Binder design against a TlpA family protein disulfide reductase from Aquipuribacter

The site poses a mixed chemical problem. Helical leucines lie among loops that carry prolines, backbone polar groups and charges of both signs, so a binder has to cover a greasy surface while accommodating its polar surroundings. The target is a TlpA family protein disulfide reductase from Aquipuribacter, possibly one domain of it, and the binder is a helical miniprotein of 70 residues. Nothing here is measured at the bench: every structure is computed, and each effect is judged from the predicted interface.

Target sequence: MQVLLRPRPAGLRTWALVAVTVLLNGCTTPAAEQAAEPGPDGSAAAYVSGDSTIEVLAPDQRGAPVSGVTGETLDGDPLDTADLVGVLVVLNVWGSWCGPCHAEAPELVAAEAGLTAAAAASGPVVRFVGIDIRDRSRAAALGFEEQYGITWPSLYDPDSLLLLPLAGDIPPNVVPSTLVLDEQGRVAARLLGKVDTTTLVAVVEQVAGGSS

Starting binder: SSEFENALAYLRAYLRANDEDQAEIIVRYLLARGRAEEVEAEIREMLRDLYDAGEFDDEEFERHYRRFVQ

Structure prediction before any mutation:
Amino acid sequence: MQVLLRPRPAGLRTWALVAVTVLLNGCTTPAAEQAAEPGPDGSAAAYVSGDSTIEVLAPDQRGAPVSGVTGETLDGDPLDTADLVGVLVVLNVWGSWCGPCHAEAPELVAAEAGLTAAAAASGPVVRFVGIDIRDRSRAAALGFEEQYGITWPSLYDPDSLLLLPLAGDIPPNVVPSTLVLDEQGRVAARLLGKVDTTTLVAVVEQVAGGSS
Amino acid sequence: SSEFENALAYLRAYLRANDEDQAEIIVRYLLARGRAEEVEAEIREMLRDLYDAGEFDDEEFERHYRRFVQ
């Protein structure tokens, strides 16, 4: 009796490598090549968008609940993230001028859709909230949201002053950045730089599932 | 004080990035919440520390100093 775990077709592997190379050329966004982008005023100030840095905090490493992240959304509605205590929150810092944020937006939309579907099937309840920083106008930020089909609210923060309560977790010039808040409103994870769908979903599920 | 310390941390990051326009927004925020002499002393120390760390050349340091220290 010969137990072959599986036949290994050398031709399929060779074809797959060639096909993957061609397809990747059209869809590749290397994280390590995300260079600093000019700010919205055209300054040469570096907004670092290099390799993403991910840190998941155990419950005993989490600080006080986030407070002071409150203001007006791009649509003109009031929003205070402290009112979201009781559910997980994905808090995403972005700007329409930010090249890596354009690359990240489809990944966030897919993650939000997947986490919403999981919540409907008895997964954790997760809310997405953006912080739109340094946009020249609300219209520029709303155009970004329309382009990518973003449906969750973003706080309008043209001066980046809403980031100040987050200074221990997010450097101001690392855009995009994402925090995951636990159900008590504490920072449970930091994802600095562009994130993909798989990584964000895995981090959210880790925060919710309690490997902490 | 954590709000004040957070603003100082952000100011340091903006100055390191040579983002003077955003640094000015933070300086105005600090001045609205602290005594002017104390805020100026913090900025002076911060600029000296960044210069000594090699984050600025002489012209950048002089420009930042002139703009933010009275």

In the starting model, the binder's first two helices face target L161, L163, L164, A167 and P172, and the loop between them lies near target R134 and D41. Each round alters the working design, meaning the best so far. All changes are in the binder.

Round 1. Predicted affinity with A17G and I26Q: a large decline from the working design. Binder A17, in helix 1, has no lasting target contact, and I26, in helix 2, only grazes target L161 and L164. The variant has no reliable pose. Glycine may loosen the helix, or glutamine may disturb hydrophobic packing, but the two effects cannot be separated.

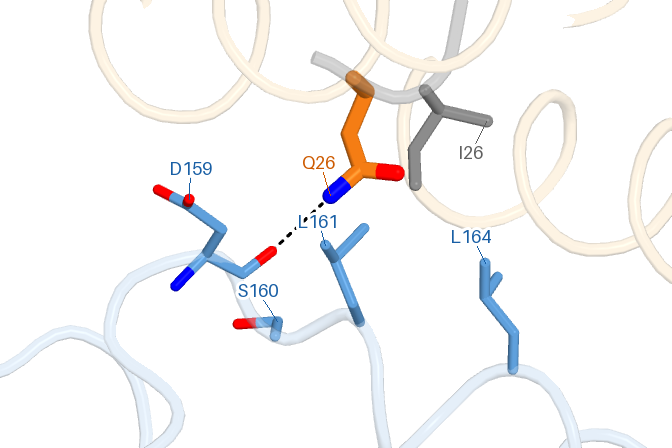
I26Q near target D159, S160, L161 and L164, with the old side chain gray, the new one orange and target residues blue. Only one of the repeated predictions is pictured each time, with dashes for its possible hydrogen bonds; the text goes by what most predictions agree on, which may be fewer bonds.

Round 2. Against the target, the Y29E variant is predicted to perform worse than the working design. The helix 2 tyrosine rests on target L161 and L164. Glutamate keeps only L161, and the pose moves. Binder D21 is no longer close to the like charge of target D41, but that relief apparently does not pay for replacing a ring with a carboxylate beside leucines.

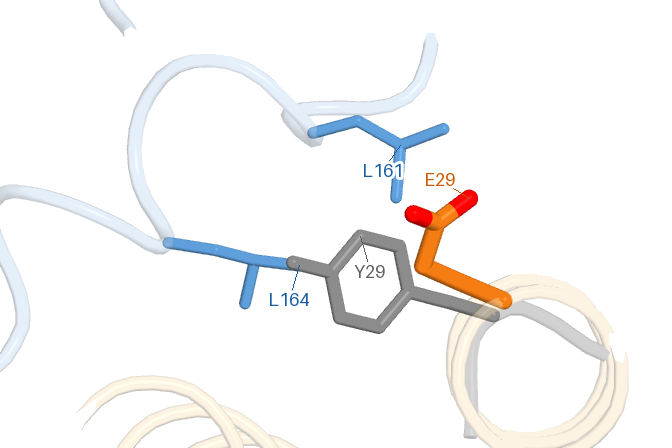
Y29E with target L161 and L164.

Round 3. Carrying A7L, the binder is expected to be much weaker than the working design. The helix 1 alanine sits against target L164, and with leucine there the model finds no dependable placement. Leucine suits the chemistry of this surface, so the likely trouble is lack of room.

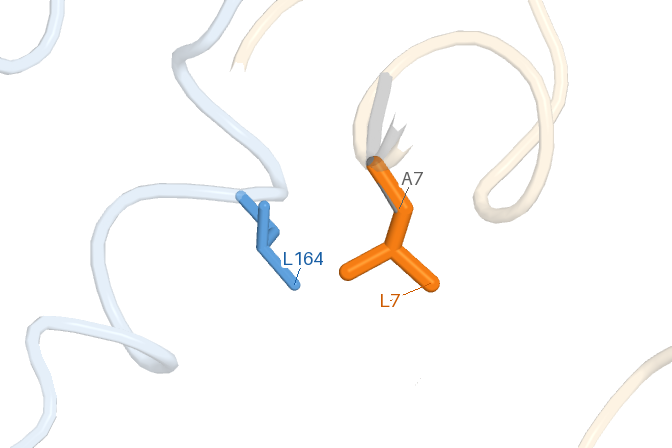
A7L beside target L164, with the variant overlaid on the earlier pose.

Round 4. The thing to know about Y29N is that it weakens the modelled interaction. Like glutamate, asparagine touches target L161 but loses L164, and the pose shifts. Since a neutral side chain also falls short, the missing ring is a better explanation for both results than charge alone.

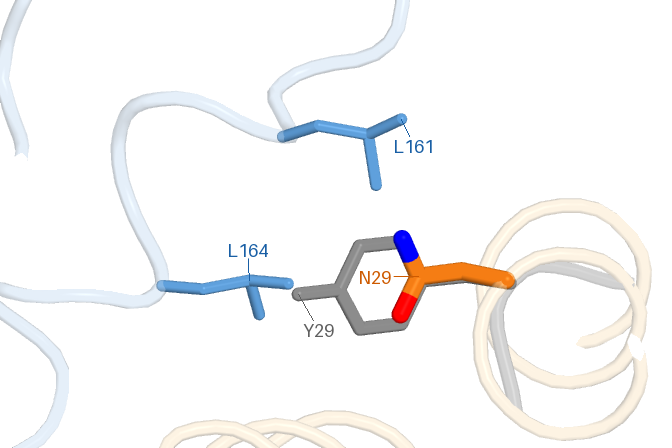
Y29N with target L161 and L164.

Round 5. The sequence containing N6D and D19A is predicted to bind far more loosely. Binder N6, in helix 1, hydrogen-bonds to the backbone of target L164 and leans on A167. Loop residue D19 forms a salt bridge with target R134, though it also lies near the acidic D41. No convincing pose remains. Aspartate lacks asparagine's side-chain hydrogen-bond donor and alanine cannot form a salt bridge, so either change could be responsible.

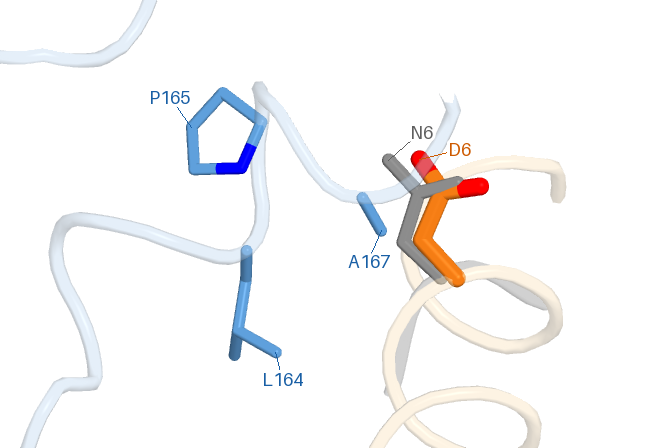
N6D near target L164, P165 and A167, with the variant overlaid on the earlier pose.

Round 6. The predicted grip of the Y10P variant loosens sharply. This helix 1 tyrosine lies against target L163, L164, A167 and P172 and hydrogen-bonds to the backbone of I170. The proline variant cannot be placed with confidence, probably because it both removes a central ring and disrupts the helix.

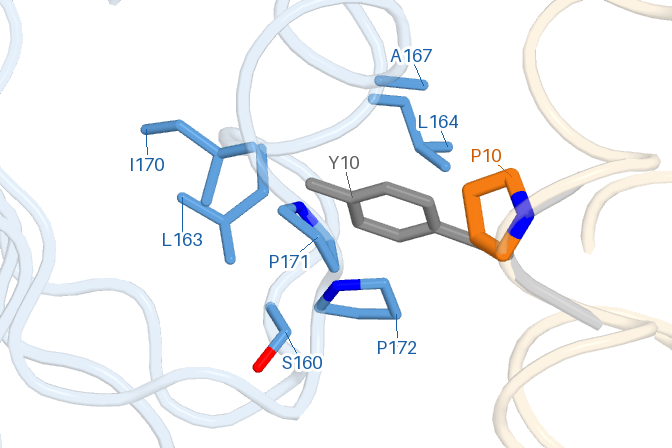
Y10P among target L163, L164, A167, I170 and P172, with the variant overlaid on the earlier pose.

Round 7. Predicted affinity with N6W: a steep decline. The asparagine's hydrogen bond to target L164 and its contact with A167 give way to an uncertain pose. An indole is probably too bulky to sit where a small amide meets the target's backbone. The starting binder remains the working design.

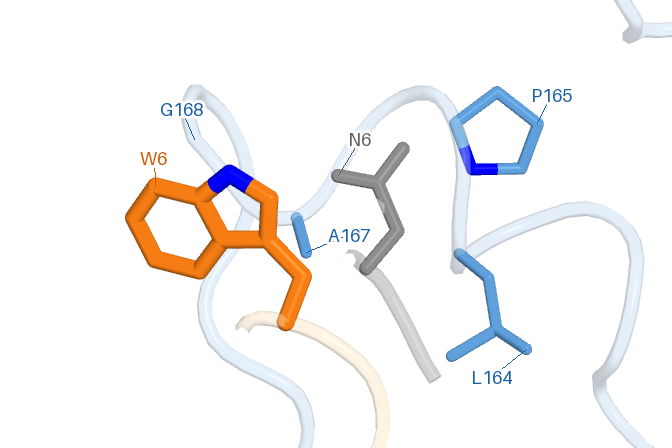
N6W near target L164, P165, A167 and G168.

Round 8. Against the target, the variant with Y10F and R35P is predicted to outperform the working design. Phenylalanine keeps the packing on target L163, L164, A167 and P172 but gives up the hydrogen bond to I170. Binder position 35, in a loop, makes no lasting target contact as either residue. The pose adjusts, and binder A7 now only brushes target L164. A fully nonpolar ring may settle better here, or proline may stiffen the loop, so neither gets sole credit. Both changes enter the working design.

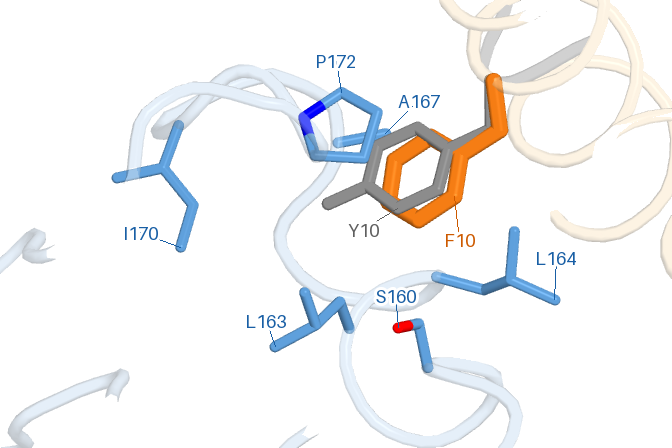
Y10F among target L163, L164, A167, I170 and P172.

Round 9. Carrying A7Y, the binder is expected to be far weaker than the working design. Although the alanine now scarcely meets target L164, tyrosine leaves the complex without a reliable pose. As with leucine, crowding is the likely cause: a light contact need not mean spare room.

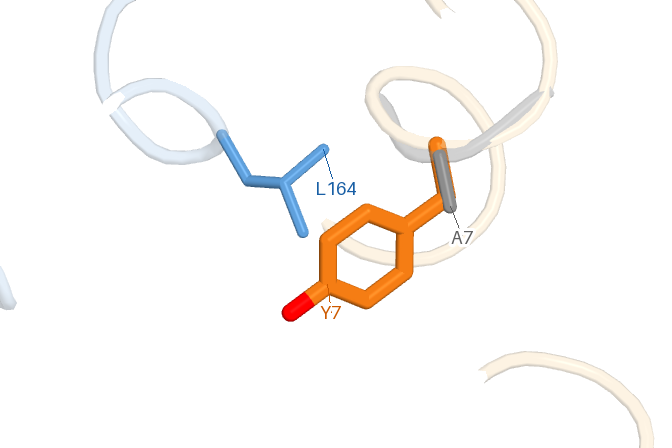
A7Y beside target L164, with the variant overlaid on the earlier pose.

Round 10. E40T leaves the modelled interaction about where it was. Neither glutamate nor threonine at this helix 3 position keeps in contact with the target, which fits the neutral result, although the pose moves. The change is not kept.

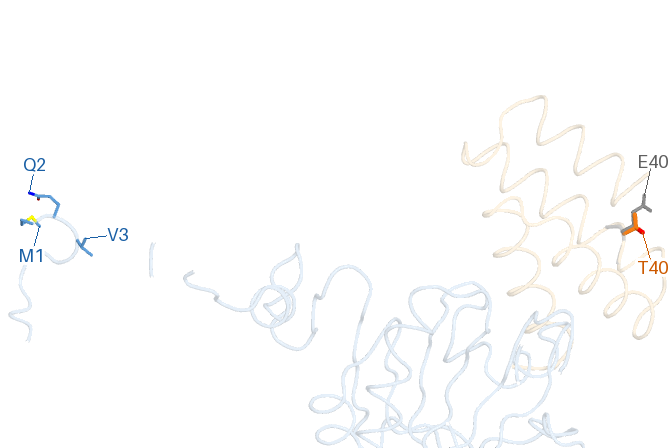
E40T with target M1, Q2 and V3.

Round 11. The sequence containing F10Y and Y14V is predicted to bind much more loosely. Binder F10 fills its hydrophobic patch, while Y14, a turn further along helix 1, covers target P172. The variant has no trustworthy pose. Tyrosine at position 10 was compatible with the starting interface, so suspicion falls on valine, which is shorter and less comfortable in a helix, but it is not tested alone.

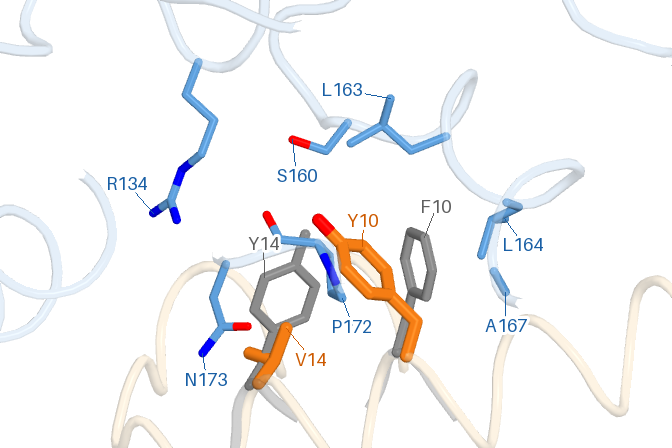
F10Y and Y14V near target L163, L164, A167, P172 and N173, with the variant overlaid on the earlier pose.

Round 12. The predicted grip of the D19S variant loosens. The loop aspartate's salt bridge to target R134 disappears, and the binder takes a different pose in which serine just grazes target E37. The charge pair probably helps set the binder's orientation, and its loss may also have contributed in round 5.

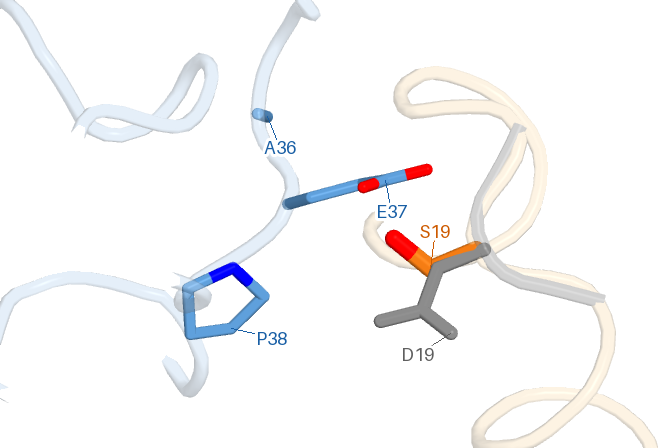
D19S near target A36, E37 and P38.

Round 13. Predicted affinity with N6Y: a large decline. Asparagine both touches target L164 and hydrogen-bonds to its backbone, besides meeting A167. Tyrosine lies on A167 and G168 in a shifted pose and loses L164 altogether. Every replacement tried here removes the small amide, which suggests that its reach and hydrogen bonding matter more than added surface.

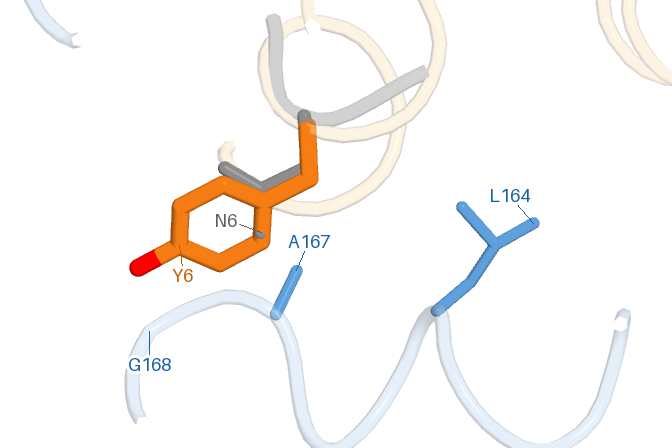
N6Y with target L164, A167 and G168.

Round 14. Against the target, the variant with Y14M and L31S is predicted to perform far worse. Methionine meets target N173, whereas tyrosine covered P172. Binder position 31, in helix 2, has no regular target contact before or after. As the pose shifts, binder F10 trades target A167 for S160, and binder A17 picks up target A46. Losing the ring on proline would fit round 11 too, but serine may also weaken the binder's own packing.

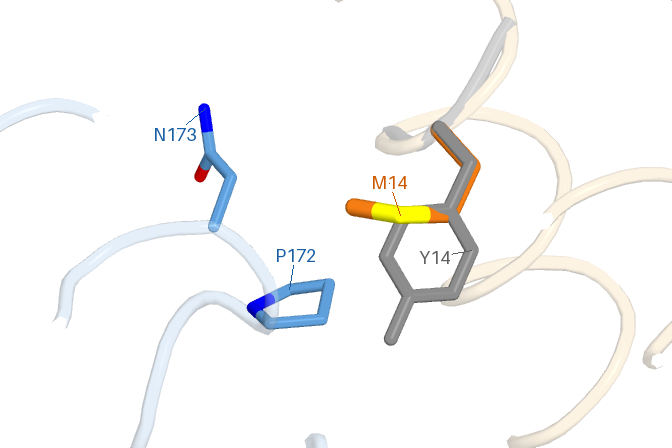
Y14M with target P172 and N173.

Round 15. Carrying E3M, the binder is expected to be stronger than the working design. The glutamate near the start of helix 1 has no lasting target contact. Methionine packs against target L164 and P165, with a shift in pose. A flexible, nonpolar side chain plausibly extends the hydrophobic interface where a charged one could not. E3M joins Y10F and R35P in the working design.

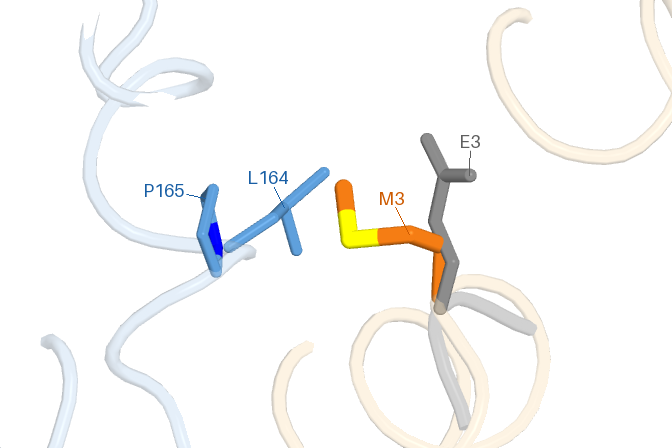
E3M with target L164 and P165.

Round 16. A7V greatly weakens the modelled interaction. Valine presses on target L164, which alanine only brushes, so more contact here does not mean a better design. The contacts alone do not explain the loss, though extra bulk would fit the leucine and tyrosine results.

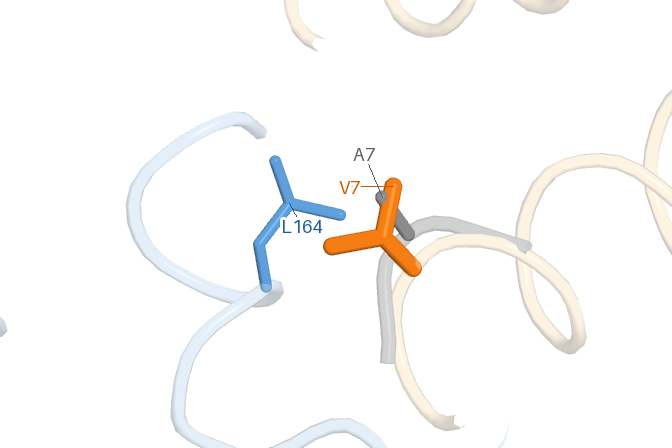
A7V beside target L164.

Round 17. The sequence containing A9K is predicted to bind about as tightly as the working design. The helix 1 alanine has no regular target contact, whereas lysine hydrogen-bonds to the backbone of target A167. The pose moves, and binder D21 is no longer near target D41. These apparent gains bring no net benefit, perhaps because an exposed, flexible lysine bonds as readily with water. The change is not kept.

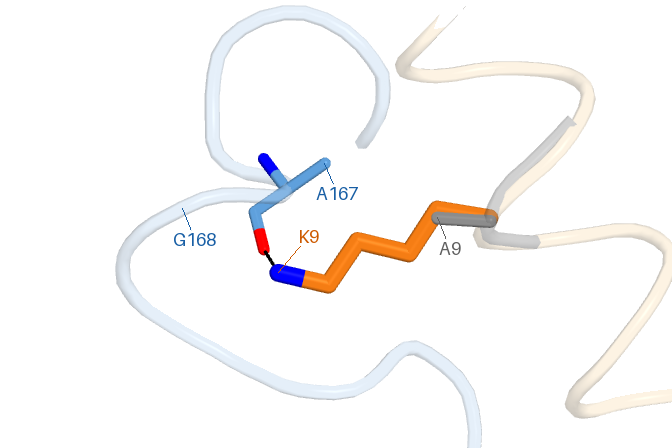
A9K with target A167 and G168.

Round 18. The predicted grip of the variant with A7L and R44I loosens sharply. Binder A7 lightly touches target L164, and R44, in helix 3, has no lasting target contact. No reliable pose emerges. Leucine alone had the same effect in round 3, making it the likelier cause, though R44I may contribute.

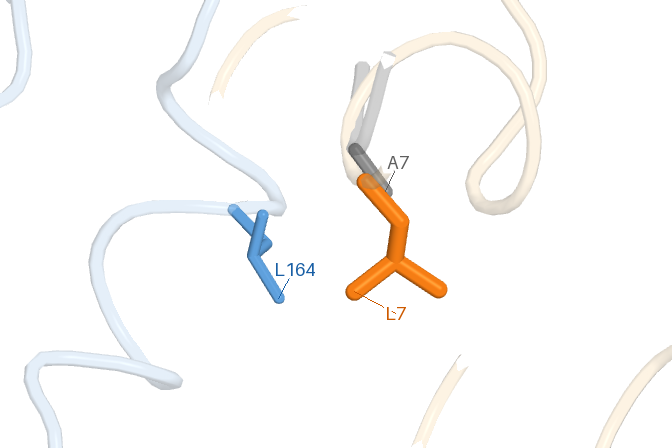
A7L beside target L164.

The best design is the one from round 15, carrying E3M, Y10F and R35P. It is predicted to bind far better than the starting binder, and its interface is modelled with confidence.

Final binder: SSMFENALAFLRAYLRANDEDQAEIIVRYLLARGPAEEVEAEIREMLRDLYDAGEFDDEEFERHYRRFVQ

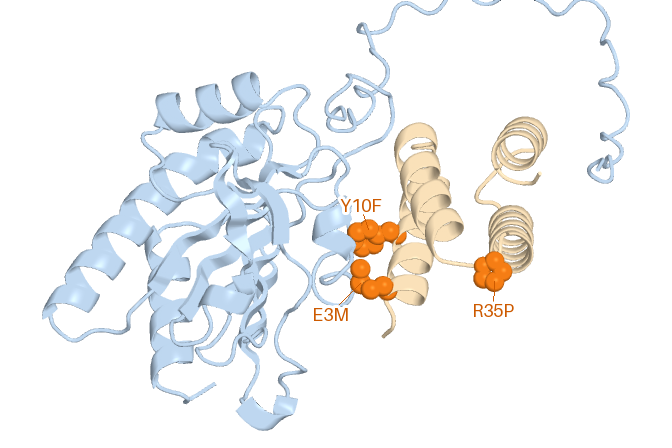
The final complex, with the target pale blue, the binder pale orange and the side chains that differ from the start as orange spheres.

The predictions favor close nonpolar coverage of target L164 and its neighbors. On the binder, that means methionine at position 3 against target L164 and P165, an aromatic ring at 10 across L163, L164, A167 and P172, and tyrosine at 29 spanning L161 and L164. Phenylalanine at 10 is favored in company with proline at 35. Tyrosine at 14, over target P172, also looks worth keeping, though the evidence comes only from paired changes.

The favored polar anchors are binder N6, bonded to the backbone of target L164, and binder D19, paired with target R134. Binder A13, Q22 and I25 also contact the target but are untested. The predictions argue against side chains larger than alanine at position 7, large rings at 6, proline at 10, short polar residues at 29 and loss of the charge at 19. Additional contacts appear useful only when they preserve the fit of the existing ones.